The target was a Barwin domain-containing protein from a fungus of the class Agaricomycetes, and the sequence used may represent a single domain of it.

Target sequence: MARFVTLFFALAAVLSATSGAPTPVEDIEKRAKTYHGRGTWYNTGLGACGWNNVDSDKVIALSSSIYGGGKHCGKTLTVTNKKNGKKATGKIVDECPGCASGDLDMTPGLFKKLGTLDEGVLSISWSL

Starting binder, a nanobody (VHH): QVQLQESGGGLVQAGDSLRLSCTTSGSTFSLLAIGWFRQAPGEEREFGASIRWRGNTNYADSVKGRFTISRDNAKNTVYLQMNSLKAEDTAVYYCAANRGSNALLVGIVDYWGQGTQVTVSS

The predicted pose of the binder on its target:
């Protein structure tokens, strides 16, 4: 009657098998995708994520294909201007339906960290 | 691909109004920033007005207060209402589009229309 000790050992073995997987960090990084595209600027207000922003904020609108119904709302990105190497961070707050998947539409507050507004379009890279 | 088709141009007298239309086909209208450029004889195309998919507008100083740009997403159409027309407004008016940005303001265009002539006689 007191031989359920073997059942506890079998449950521990199952837990050990799941915790022993040696791949999570490298597999996650291998799945990470670097995007390349156009960096543009826009005047913001109420965004698709449901927050109000102003043009001096450092915030981003994603293409609809990556916006994913808001699943990335509130995440931050590091954006690199590929021409001059400048980097800046911005928060995802909005959707840009006209953007290709690698494009970002940025507030002036973010765009000015990477280039001048008169440039209009930057060649950028970024990752999620 | 996106195609832009202008209509509504013509000959009018100074002080008259015209409304230009730009209808998109082949792609989703609501994804684009759309605007109007104009080109007088012997001159380069110049920015006139633009509207983003959320309705934000920009105007050149030369038309501000007289021209109004609007969009009807249900009809895939952008309108340019031109009031108080002057002889200097005589030009070919081109519908222009890009992927949802203020890049139109600085002359970066992904798609051009064929153009429609507006002639303002004095």

The site comprised a strand and loop running from target R38 to A48, A61 on another strand, a stretch from D94 to D105, and a helix and loop from L117 to V121. It mixed aromatic and aliphatic surfaces with polar and charged groups. Residues are numbered sequentially along each chain, not by an antibody scheme.

At each step, a script introduced mutations into the best design so far. Nothing was measured experimentally: both structures and binding effects were computational predictions.

## Step 1: R99→L/N102→Y

In the binder's CDR3, R99 formed a salt bridge with target D103 and lay against the like-charged target R38, while N102 rested on target W41. When the binder underwent R99→L/N102→Y, the complex was predicted to form less readily, and the pair was dropped. The variant could not be placed reliably, so the cause remained unclear.

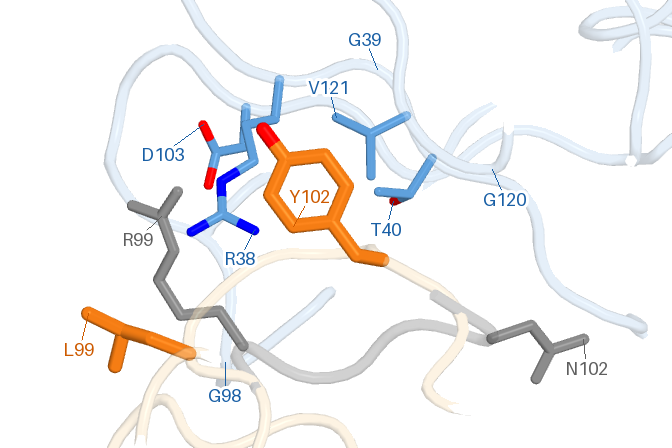
R99→L/N102→Y superimposed on the earlier design's pose near target R38, T40 and D103, with old side chains in gray, new ones in orange and target residues in blue. In every panel, a dashed line is a polar contact in that particular model; the text counts only contacts that most of the models share.

## Step 2: L105→K

Binder L105, in CDR3, only grazed target W41. After L105→K, predicted affinity roughly held, and leucine was retained. The lysine found no lasting partner, suggesting that the position contributed little in this design.

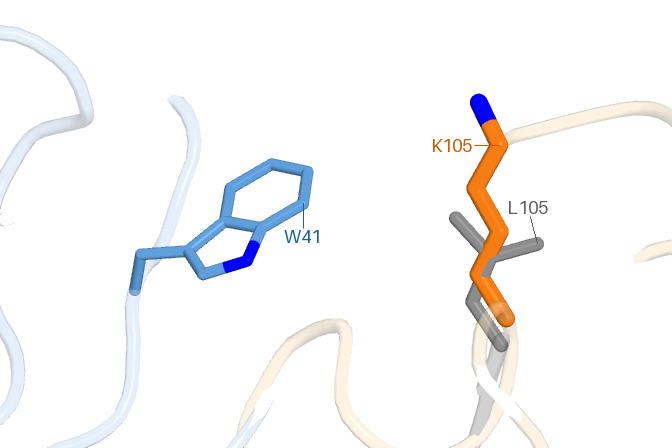
L105→K beside target W41.

## Step 3: W53→S

Binder W53, in CDR2, lay against target P97. Here W53→S lowered predicted binding and was discarded. No dependable pose emerged, but aromatic rings pair well with proline, and serine probably could not replace that broad surface.

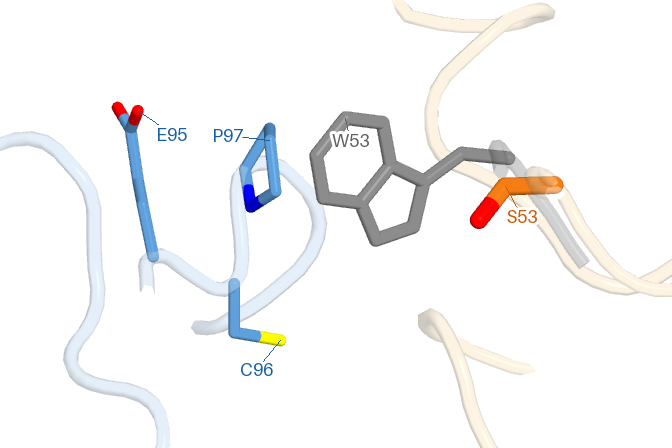
W53→S with target E95, C96 and P97.

## Step 4: L31→K/A103→Q

Binder L31, in CDR1, contacted target P97, and A103, in CDR3, brushed target V121. With L31→K/A103→Q, the complex was predicted to form more readily, and both mutations were carried forward. K31 still met target P97, presumably through its aliphatic stem, and Q103 reached target T40, although the salt bridge between binder R99 and target D103 disappeared. Glutamine's longer reach may have helped, but neither mutation was tested alone.

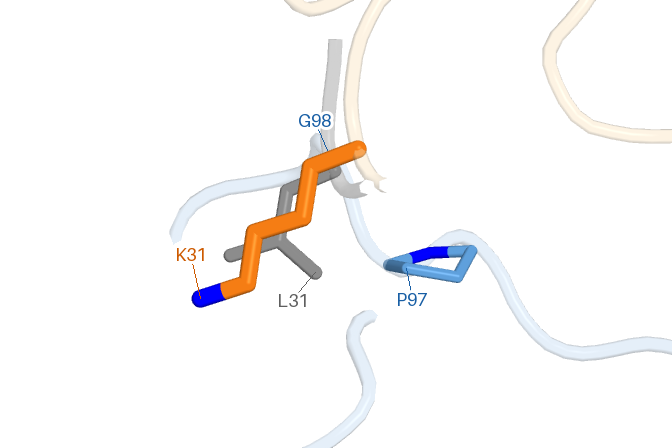
L31→K with target P97 and G98.

## Step 5: R99→V/Q103→S

Binder R99 now only skimmed target R38 and G98, while Q103 sat against target T40. As a result of R99→V/Q103→S, predicted affinity decreased, and the pair was rejected. V99 packed against target G98, but S103 managed only a light touch on target V121, and binder S101 lost its packing with target Y42. Shortening residue 103 may have removed useful contact, though valine could also have been responsible.

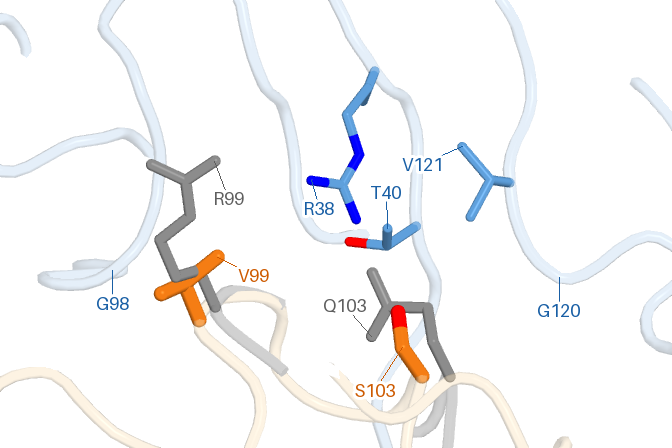
R99→V/Q103→S with target R38, T40, G98 and V121.

## Step 6: Q103→R/I108→V

In CDR3, binder Q103 touched target T40 and I108 touched target G120. Here Q103→R/I108→V lowered modelled binding, and neither mutation was kept. The pose was too uncertain to interpret. Added positive charge near target R38 and a smaller hydrophobic side chain at 108 were both possible causes.

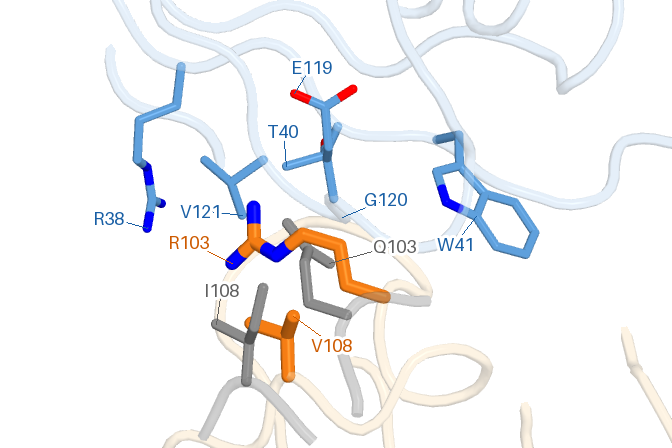
Q103→R/I108→V with target R38, T40, W41, G120 and V121.

## Step 7: G100→M/L104→P

Neither G100 nor L104 in the binder's CDR3 had a consistent target contact. Once the binder underwent G100→M/L104→P, the complex was expected to form more readily, and this became the best design so far. M100 nestled against target R38, T40, C99 and D103, and P104 met target W41. Binder N56 and N58 gained packing with target T44 and N43, respectively. Binder S101 exchanged a hydrogen bond to target D105 for one to the target W41 backbone, while binder N102 lost its packing and backbone hydrogen bond with that tryptophan. Flexible, nonpolar methionine probably filled space that glycine had left empty, and proline may have stiffened the loop, but their contributions were not separated.

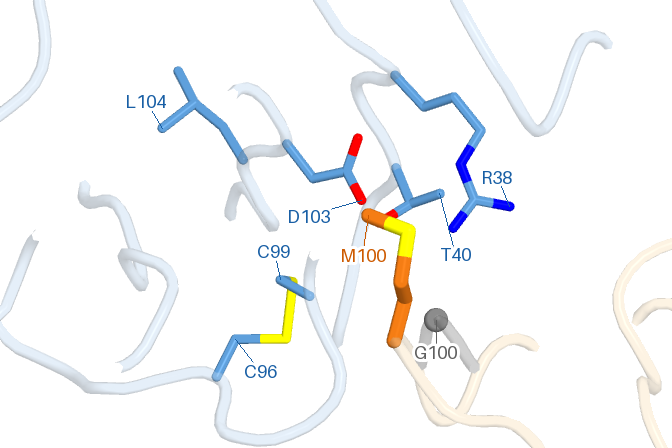
G100→M with target R38, T40, C99 and D103.

## Step 8: G107→D

Binder G107, also in CDR3, made no persistent contact with the target. As a result of G107→D, predicted affinity increased, and the mutation was carried forward. The aspartate made none either, so the contacts did not explain the gain.

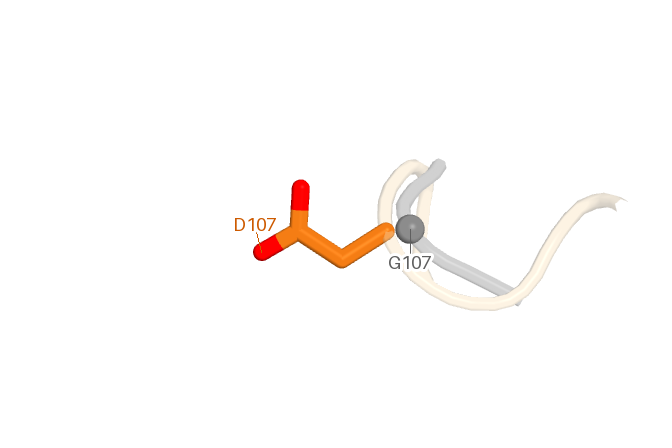
G107→D, with no target residue near enough to be drawn.

## Step 9: L105→K

In the altered CDR3, binder L105 lightly touched target W41, L117, D118 and G120. Here L105→K lowered predicted binding, and leucine stayed. The lysine hydrogen-bonded to the backbone of target D118 and lay against target G120. Unlike in step 2, it sat within the interface, where partly burying its charge may have cost more than these contacts returned.

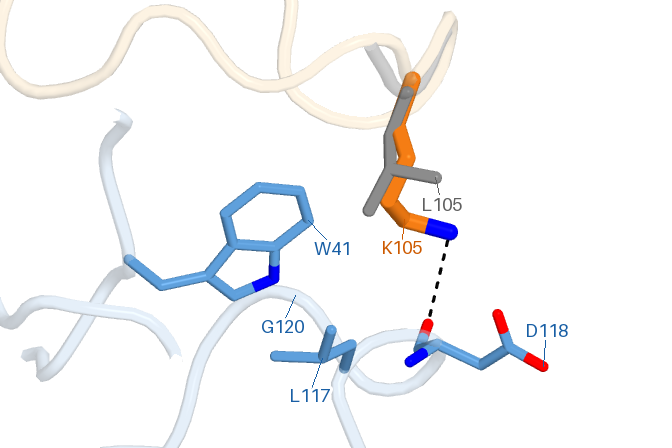
L105→K with target W41, L117, D118 and G120.

## Step 10: N58→S/S101→H

Binder N58, in CDR2, packed against and hydrogen-bonded to target N43, while S101, in CDR3, had glancing contact with target T40, W41, Y42 and D105. With N58→S/S101→H, the complex was predicted to form far less readily, and the pair was discarded. S58 scarcely reached target N43, and H101 pressed against target T40. The histidine ring may have been too bulky for this enclosed position, although the weakened contact at 58 could have contributed.

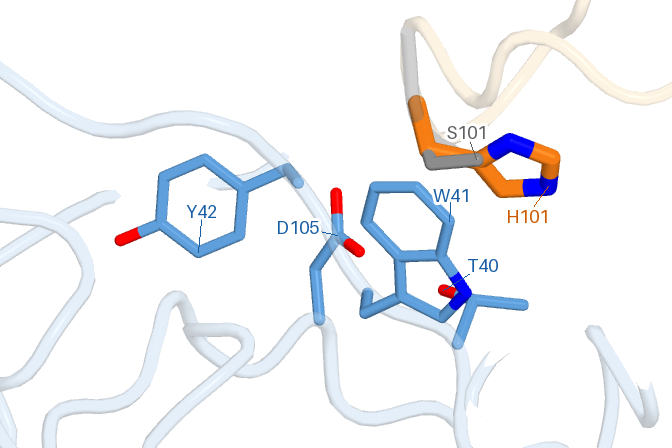
S101→H with target T40, W41, Y42 and D105.

## Step 11: W53→S/S101→H

Binder W53 now covered target C96 and P97 and hydrogen-bonded to the backbone of target E95, while binder S101 retained its light contacts. As a result of W53→S/S101→H, computed affinity decreased sharply, and the variant was set aside. It had no trustworthy pose. Loss of the indole ring and crowding at 101 plausibly acted together.

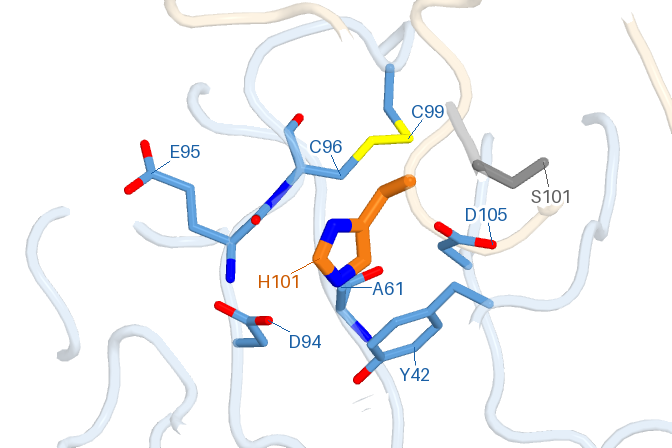
S101→H superimposed on the earlier design's pose, with target residues including Y42, D94, E95 and D105.

## Step 12: V109→W

Binder V109, in CDR3, had no stable partner on the target. Here V109→W kept predicted binding about steady, and valine was retained. The tryptophan also stayed out of regular contact. Elsewhere, binder R54 gained a hydrogen bond to the target G47 backbone and binder S101 packed against target T40, while binder R52 lost its salt bridge with target D105. These shifts may have offset one another.

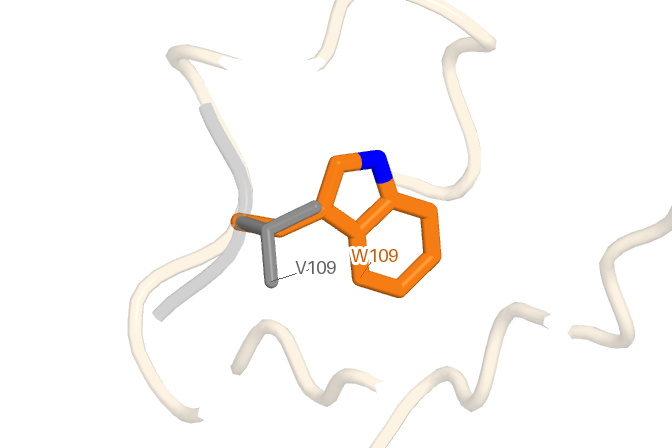
V109→W, with no target residue close enough to appear.

## Step 13: K31→P

Binder K31, in CDR1, rested on target P97. When the binder underwent K31→P, the complex was predicted to form much less readily, so lysine remained. No reliable placement was found. Leucine and lysine had both reached target P97, whereas proline, which is shorter and restricts the backbone, may have distorted the loop.

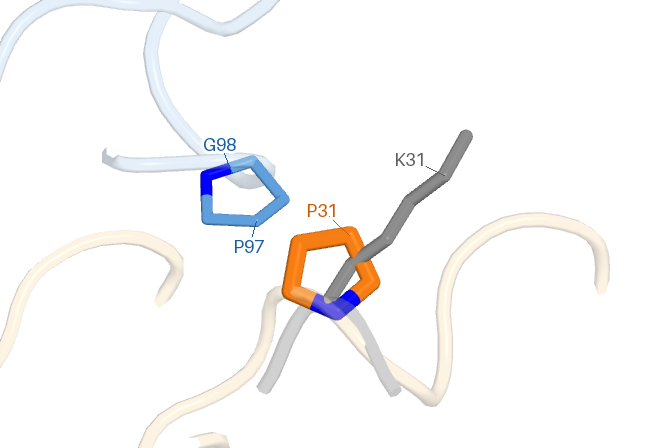
K31→P with target P97 and G98.

## Step 14: S101→R

Binder S101 sat just within reach of target T40, W41, Y42 and D105. As a result of S101→R, predicted affinity decreased greatly, and serine was kept. The new contacts could not be established. Together with both histidine variants, this single mutation suggested that the position had little room, even for a positive side chain that might have paired with target D105.

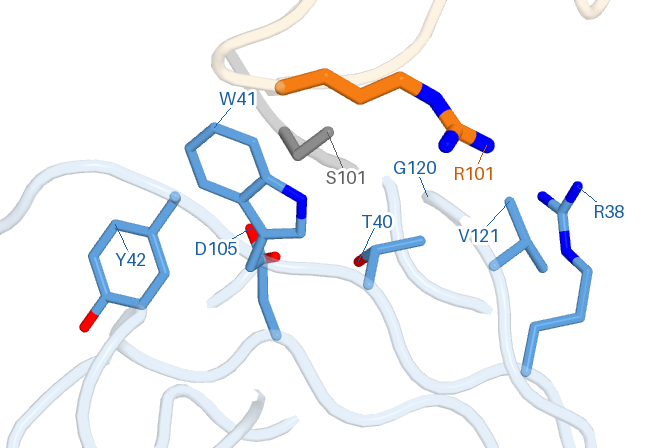
S101→R with target R38, T40, W41, Y42 and D105.

## Step 15: W53→S/N58→S

In CDR2, binder W53 engaged target E95, C96 and P97, and N58 engaged target N43. Here W53→S/N58→S lowered modelled binding and was rejected. S58 preserved both the hydrogen bond and the packing with target N43, whereas S53 hardly touched target P97. Binder R54 gained contact with target E95, but binder N56 lost its hydrogen bond to the target N43 backbone, and binder R99 its packing with target G98. In light of step 3, the missing tryptophan was the likelier cause.

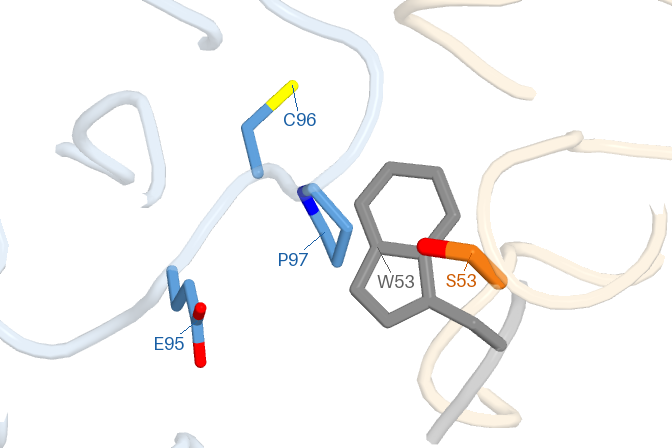
W53→S near target E95, C96 and P97.

## Step 16: R99→Y

Binder R99 lay against target G98, close to the positive charge of target R38. With R99→Y, the complex was expected to form less readily, and arginine stayed. Y99 kept the contact with target G98, and binder S101 gained packing with target Y42. The contacts did not explain the decline, since an apparent repulsion had been removed.

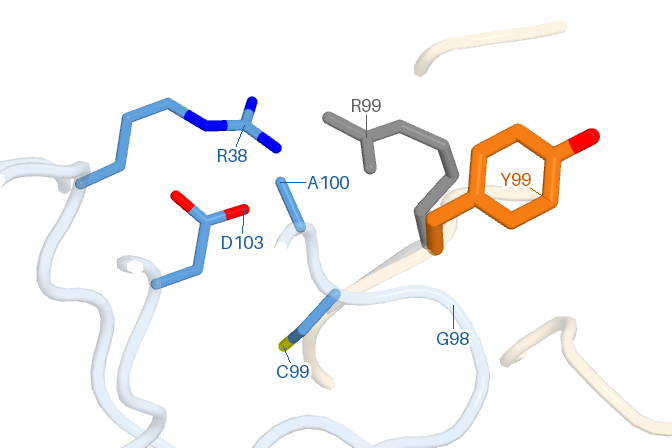
R99→Y with target R38, G98 and D103.

## Step 17: R52→G/W53→Y

In CDR2, binder R52 lay against target Y42 and formed salt bridges with target D94 and D105, while W53 contacted target E95, C96 and P97. As a result of R52→G/W53→Y, predicted affinity decreased steeply, and the pair was dropped. The variant's position on the target was uncertain. Glycine could not replace arginine's pairing with the aspartates, a likely cost, although tyrosine may also have been a poor substitute for tryptophan.

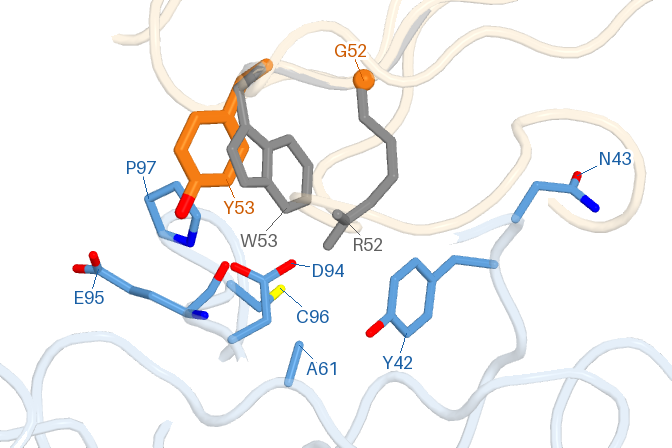
R52→G/W53→Y superimposed on the earlier design's pose, with target Y42, D94, E95, C96 and P97.

## The resulting design

The best design overall arose in step 8 and carried L31→K/G100→M/A103→Q/L104→P/G107→D. It was predicted to bind far better than the starting nanobody, and its interface was modelled with moderate confidence.

Final sequence: QVQLQESGGGLVQAGDSLRLSCTTSGSTFSKLAIGWFRQAPGEEREFGASIRWRGNTNYADSVKGRFTISRDNAKNTVYLQMNSLKAEDTAVYYCAANRMSNQPLVDIVDYWGQGTQVTVSS

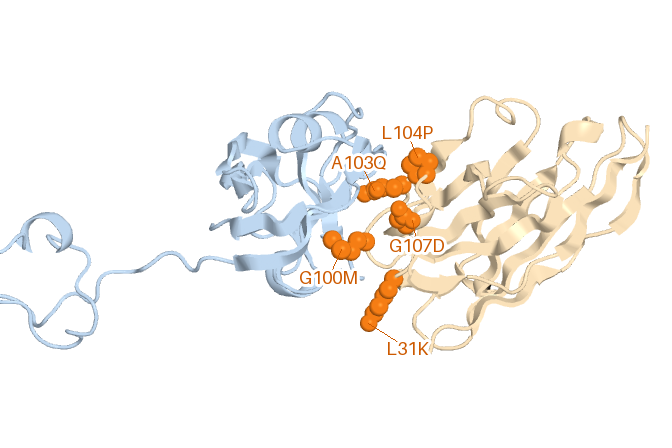
The whole final complex, with the target in pale blue, the binder in pale orange and side chains that differ from the start as orange spheres.

In the binder's CDR2, the predictions favored a positive side chain at 52, facing target D94 and D105, and tryptophan at 53, over target C96 and P97, although only 53 was tested alone. Binder R54 met target G47 and A48, and the amides N56, N58 and N102 hydrogen-bonded to target N43. In CDR1, a side chain long enough to reach target P97 suited position 31.

In CDR3, the favored arrangement placed methionine at 100, against target R38, T40, C99 and D103, and kept a small serine at 101. Binder Q103 ultimately hydrogen-bonded to target W41 and G120, while nonpolar P104 covered target W41 and I108 covered target G120 and V121. The mutations at 31, 100, 103 and 104 were supported only in pairs, whereas aspartate at 107 was favored on its own, without direct contact.

The predictions disfavored bulky residues at binder position 101, proline at 31, serine at 53, the R52→G/W53→Y pair and, once CDR3 had changed, lysine at 105. They also favored keeping binder R99 despite the nearby like charge, since every variant that replaced it fared worse.